A histidine on one helix of DNA polymerase III polC-type marks this site, which also takes in a nearby strand and loop. The binder is a 73-residue minibinder. All structures and binding effects described here are predicted by computation, and none is measured.

Target sequence: MNFVAFDFETANAKRNSACSLALTVVQNNQIVDELYSLINPKTNFDYRNIAIHGIKPQMVADSPDFSELWPHIESFFTPESLVVAHNAPFDCSVLTRTLEKYGIAAPHFNVIDTVKTSKQFYDFQDNKLDTLCQNLDIDLAHHHNALDDSQACAKILLSQLQNFGSDTLKSFIYKYPRKR

Starting binder: MSKFIIEKLPKGIFKIKRGKLSATIDKNGIVVFSSKLGKDINSPEFKEFLEVLKENLPEQYEKFMKKLKRRLQ

Computed backbone of the complex, before any changes:
Amino acid sequence: MNFVAFDFETANAKRNSACSLALTVVQNNQIVDELYSLINPKTNFDYRNIAIHGIKPQMVADSPDFSELWPHIESFFTPESLVVAHNAPFDCSVLTRTLEKYGIAAPHFNVIDTVKTSKQFYDFQDNKLDTLCQNLDIDLAHHHNALDDSQACAKILLSQLQNFGSDTLKSFIYKYPRKR
Amino acid sequence: MSKFIIEKLPKGIFKIKRGKLSATIDKNGIVVFSSKLGKDINSPEFKEFLEVLKENLPEQYEKFMKKLKRRLQ
């Protein structure tokens, strides 16, 4: 199974305020690459967001903005691609709203939401990323760090692939943007 | 592996890779690192990466170094 897990952190409550992105690249059921970038969101930081992820305005002052980052990663977001996120509606919205800020059209790609798969497969206390990692024995050193969260998301899907099979997981694939 | 491999990608982007150490660089000197390469700019691996850029992609190297020096000030 080939896919890319991704995770955003945001500077404030707006979906166009991405301030970090991580990608965990899986090929043939193996993690083969891990990308991480801070992003200059070109907007203010709310203290509540900083308290969650620890990213402060001065840390991103010399980081690329998303329009500068996008050409490096856009090849992961094609109609043939499978992307994976934990609560994928959030991360897909952050992607498309942040691109819209720079006049870039939303890409089309295939999605699995690990919240939806986990609701189907497990009966844990909840389906939060840290709860899943604890119950599945997946290391999560720094929750709310995009790199660690994208790696955890990839490992969750790989565990589900091993235990429940690819045919079962393929039933969770949907196209983004959703059909009207 | 003892050497970085350079691959040309669309839109004038180059990928520089040695195992799990990788980066992409564009014409404006914007670099996106794999987590393992970008973690420590004082590492021997990062210094070797800089030398590969300087030898093979000198214009991109100069633009990246201007950005890096500004950040370190």

Mutations are always in the binder, and target residues are labelled as such. Each mutant is built from and compared with the incumbent, the best design so far.

## Mutant 1

Q: In the binder's third helix, R71 rests against target D62 and R70 grazes it. What do R70K and R71L do?

A: The predicted effect is strongly negative. K70 makes no lasting contact and L71 only brushes D62. Losing a positive charge beside that acidic residue is a plausible cause.

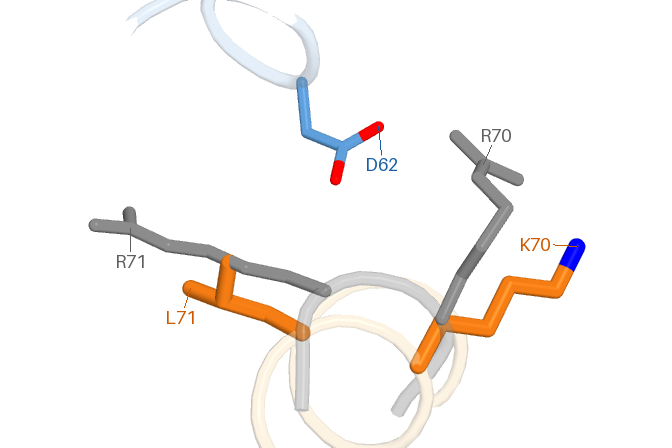
R71L and R70K near target D62, with old side chains gray, new ones orange and target residues blue. The close-ups each come from a single predicted structure, whose polar contacts are dashed; the description keeps to bonds found in a majority of the models.

## Mutant 2

Q: On the binder's strands, I13 lies against target P71 and H72, K15 forms a salt bridge with target D33, and T24 hydrogen-bonds to H72. How do I13T, K15V and T24L fare?

A: They rank far worse. No reliable bound arrangement emerges, so the loss cannot be traced to any one contact.

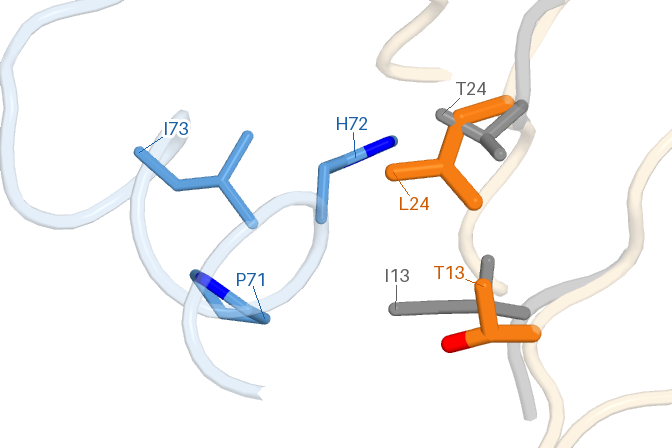
T24L and I13T, overlaid on the earlier pose, near target P71, H72 and I73.

## Mutant 3

Q: I30, on the binder's fourth strand, contacts target P64 and E68. What follows from I30F?

A: The mutant ranks far worse. Its placement on the target is uncertain, leaving no contacts to explain why.

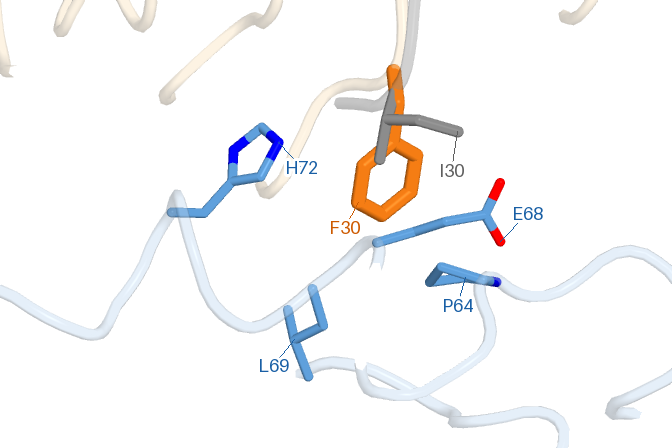
I30F near target P64, E68, L69 and H72.

## Mutant 4

Q: T24, on the binder's third strand, both hydrogen-bonds to target H72 and presses against it. What about T24S?

A: The predicted effect is positive, and this becomes the incumbent. S24 keeps the hydrogen bond without the packing. Perhaps the hydroxyl fits more easily beside the ring without threonine's methyl group.

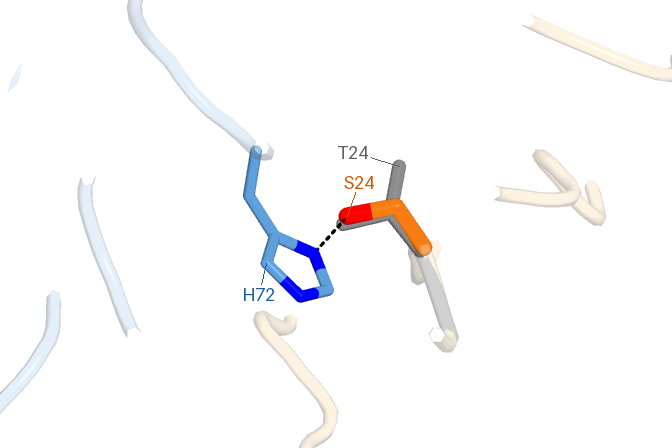
T24S beside target H72.

## Mutant 5

Q: Binder loop residue S34 skims target D33, E34 and L35. How does S34P compare?

A: It ranks far worse. P34 grazes only E34, and neighboring binder S35 loses its backbone hydrogen bond to E34 while gaining contact with target Y36. Proline's rigid ring probably distorts the backbone pairing.

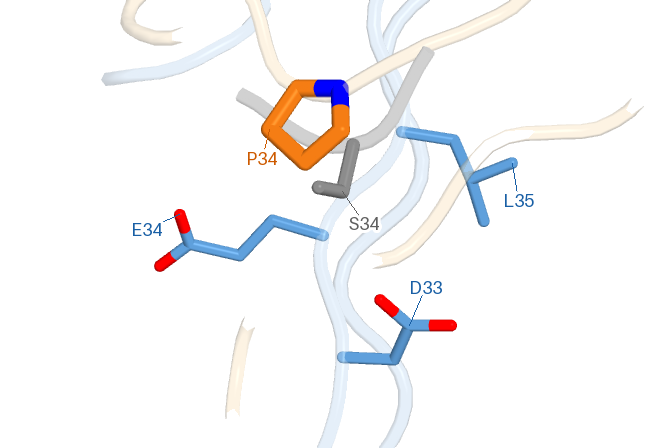
S34P near target D33, E34 and L35.

## Mutant 6

Q: S35, in the binder's first helix, pairs its backbone with target E34 and contacts target L147, while binder L9 and K67 have no stable partners. What do L9M, S35V and K67R bring?

A: The mutant ranks better, and all three carry forward. V35 retains serine's contacts, M9 has none, R67 grazes target D62, and binder V32 leaves target L69. Valine may suit the nonpolar L147, but its contribution is not isolated.

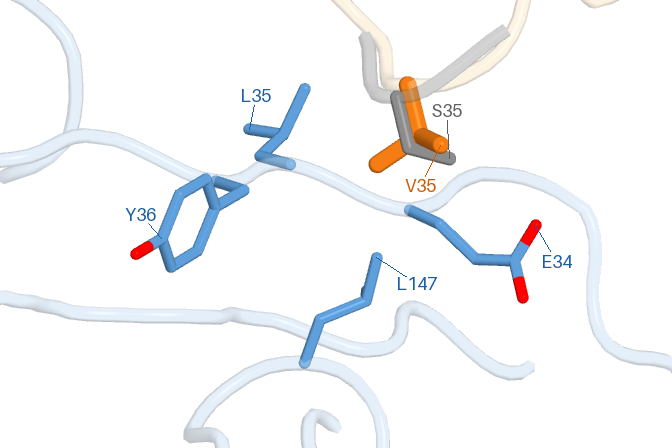
S35V near target E34, L35, Y36 and L147.

## Mutant 7

Q: Binder V32, on the fourth strand, touches target H72, and binder V35 touches target E34 and L147. What happens with V32F and V35R?

A: The predicted effect is negative. Yet F32 reaches further, to target residues including L23, Y36 and I73, R35 forms salt bridges with target E34 and D148, and binder F33 gains a backbone hydrogen bond to Y36. These added contacts do not explain the decline.

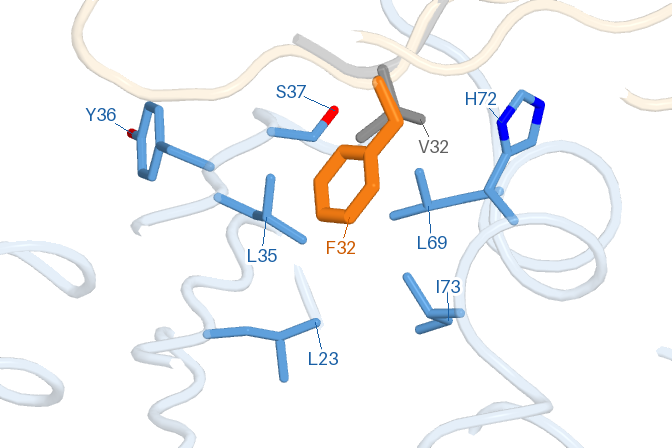
V32F among target L23, L35, Y36, S37, L69, H72 and I73.

## Mutant 8

Q: Binder loop residue K20 contacts target V32, binder I30 contacts target P64 and E68, and binder R71 hydrogen-bonds to the backbone of target D62. How do K20I, I30Q and R71Q rank?

A: They rank worse. I20 and Q71 make only glancing contacts and Q30 loses E68, although binder S24 gains packing against target H72. Any of the losses could be responsible.

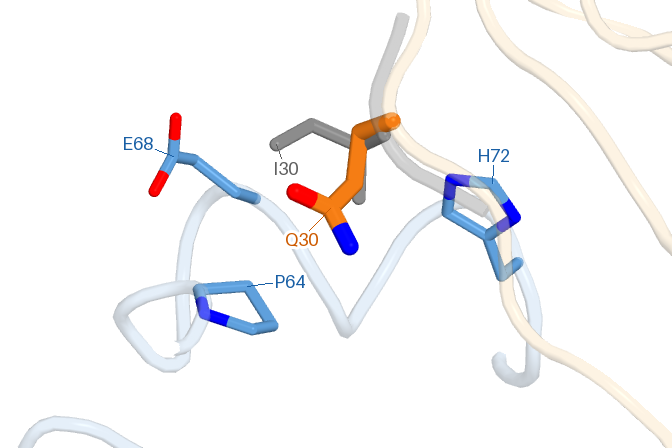
I30Q near target P64, E68 and H72.

## Mutant 9

Q: Binder I25, on the third strand, grazes target H72, while V35 meets target E34 and L147, and R71 meets target D62. What of I25T, V35N and R71Y?

A: A large negative effect is predicted. T25 and N35 keep the old contacts and binder V32 regains target L69, but Y71 loses the hydrogen bond to D62. That loss may matter, as may making two nonpolar positions polar.

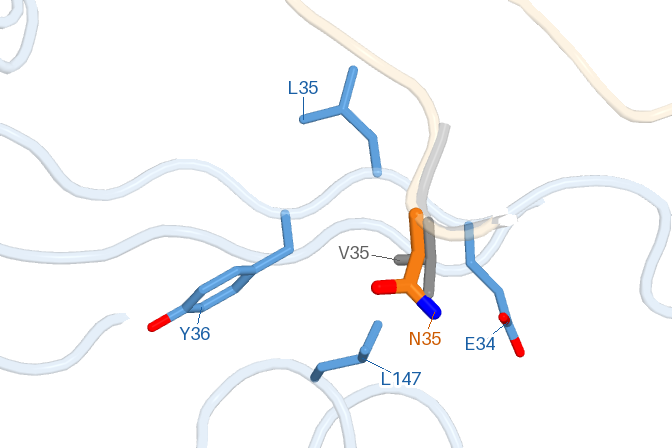
V35N near target E34 and L147.

## Mutant 10

Q: V32A and R71G shrink the side chains touching target H72 and D62, respectively. What results?

A: The mutant ranks worse. A32 still reaches H72, whereas G71 hardly meets D62. Glycine may also destabilize the binder's helix.

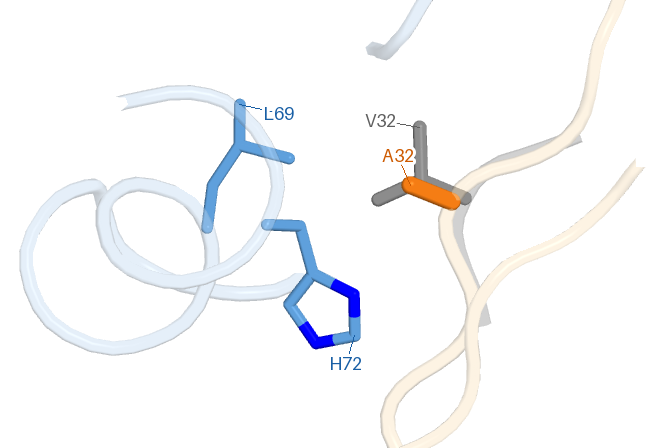
V32A near target L69 and H72.

## Mutant 11

Q: Binder V35 sits against target E34 and L147, and binder R70 brushes target D62. How do V35E and R70F fare?

A: Their predicted effect is negative. E35 keeps valine's contacts, F70 settles against D62 and binder V32 regains target L69. However, E35 puts a negative charge next to target E34, so repulsion is a likely contributor.

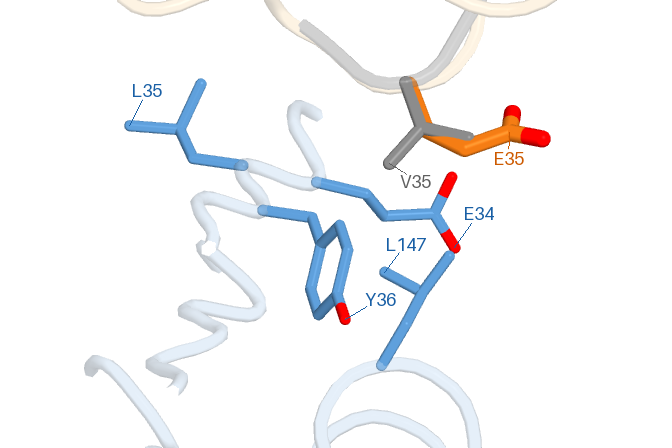
V35E near target E34 and L147.

## Mutant 12

Q: Binder loop residue F4 has no lasting target contact, and R70 lightly touches target D62. What do F4W and R70K change?

A: The predicted effect is about neutral, so the incumbent stays. W4 finds no partner, and K70 forms a salt bridge with D62 without evident benefit, perhaps because water competes for both charges.

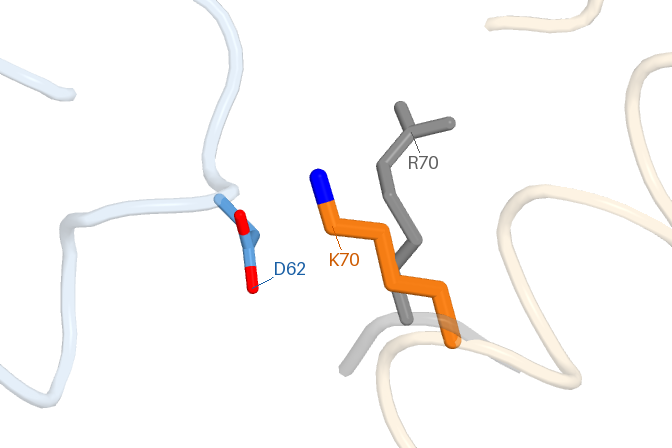
R70K beside target D62.

## Mutant 13

Q: Binder I13 contacts target P71 and H72, S22 on its third strand grazes target D33, and its R71 bonds to target D62. Where do I13L, S22G and R71N rank?

A: They rank worse. L13 loses P71, G22 loses D33 and N71 only skims D62, though binder R70 gains a salt bridge there. The losses presumably outweigh that gain.

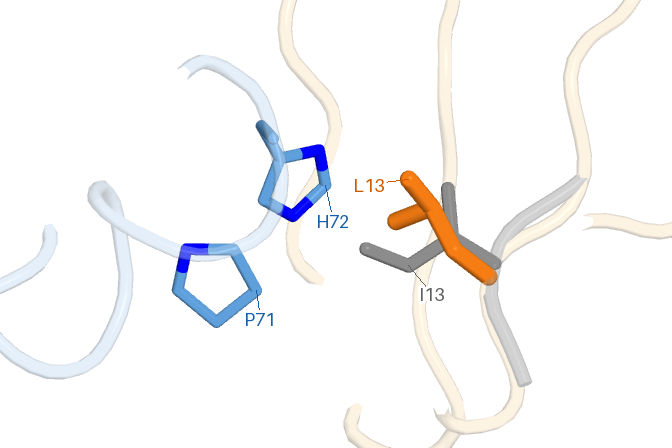
I13L near target P71 and H72.

## Mutant 14

Q: On the binder's fourth strand, I30 contacts target P64 and E68, and F33 brushes target E34, L35 and Y36. What do I30F and F33M do together?

A: The predicted effect is positive, and both join the incumbent. F30 adds target S63 to its contacts, while M33 remains peripheral. Binder K11 gains packing against target P71, and binder R70 a salt bridge with target D62. Since I30F alone ranks far worse in the starting design, its effect seems to depend on F33M or the mutations adopted earlier.

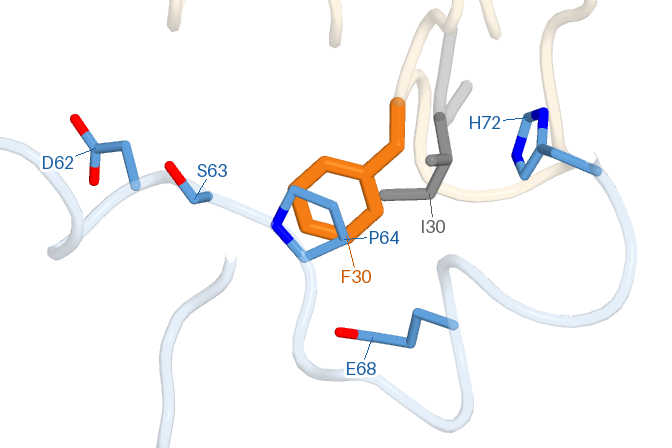
I30F near target S63, P64 and E68.

## Mutant 15

Q: Binder F30 lies against target S63, P64 and E68. How does F30H compare?

A: It ranks about the same and is not adopted. H30 keeps P64 and E68 but loses S63, suggesting that either flat ring serves here.

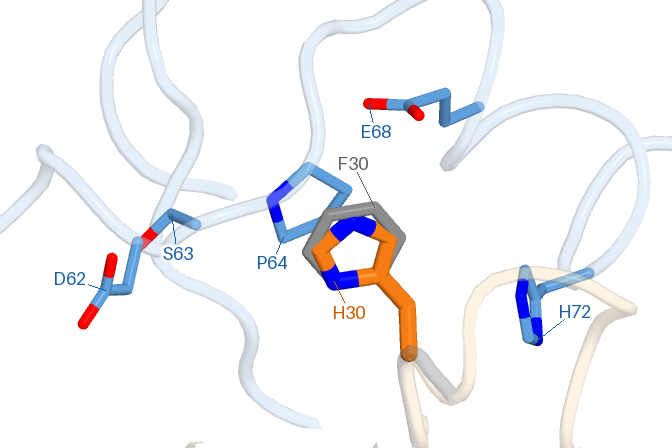
F30H near target S63, P64 and E68.

## Mutant 16

Q: D26, on the binder's third strand, hydrogen-bonds to target H72 and leans on it, while F30 covers target S63, P64 and E68. What follows from D26G with F30H?

A: The predicted effect is strongly negative. H30 keeps the ring's contacts, but G26 scarcely reaches H72. Because F30H alone is neutral, D26G is the likely cause, through the lost hydrogen bond or a looser strand.

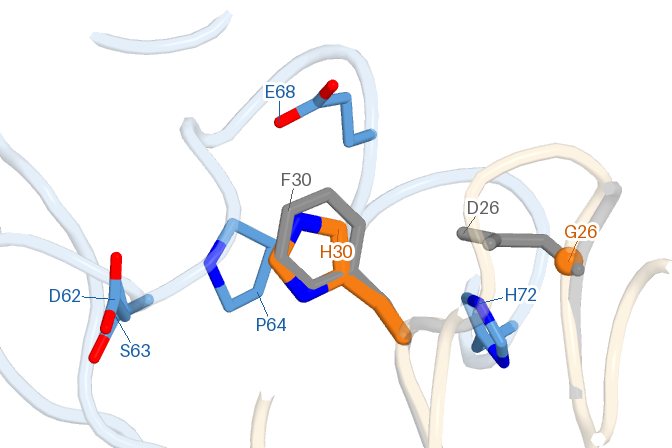
F30H and D26G near target S63, P64, E68 and H72.

## The final design

The best overall is mutant 14, which ranks far better than the start and carries L9M, T24S, I30F, F33M, S35V and K67R.

Final binder: MSKFIIEKMPKGIFKIKRGKLSASIDKNGFVVMSVKLGKDINSPEFKEFLEVLKENLPEQYEKFMKRLKRRLQ

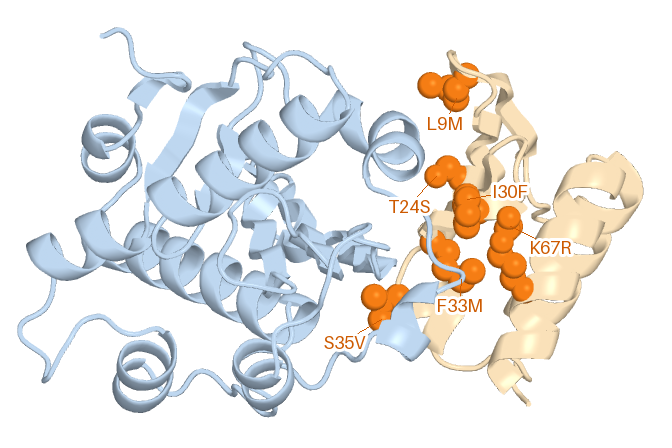
The final complex, with the target pale blue, the binder pale orange and side chains changed from the start as orange spheres.

The predictions favor surrounding target H72 with short hydrogen-bonding side chains, binder S24 and D26, and nonpolar ones, binder I13 and V32. At binder position 35 they favor valine, touching target L147 and pairing its backbone with target E34. Phenylalanine or histidine at position 30 suits target P64 and E68, though that is shown only in the final background. Binder K11 and R70 supply positive charges for target E74 and D62. Keeping binder R71 also looks favorable: every mutant replacing it ranks worse, although none changes it alone.

The predictions argue against proline at binder position 34 and glycine at 26 and, less directly, against charged residues at 35 or resizing position 32. Extra contacts alone do not ensure better predicted binding.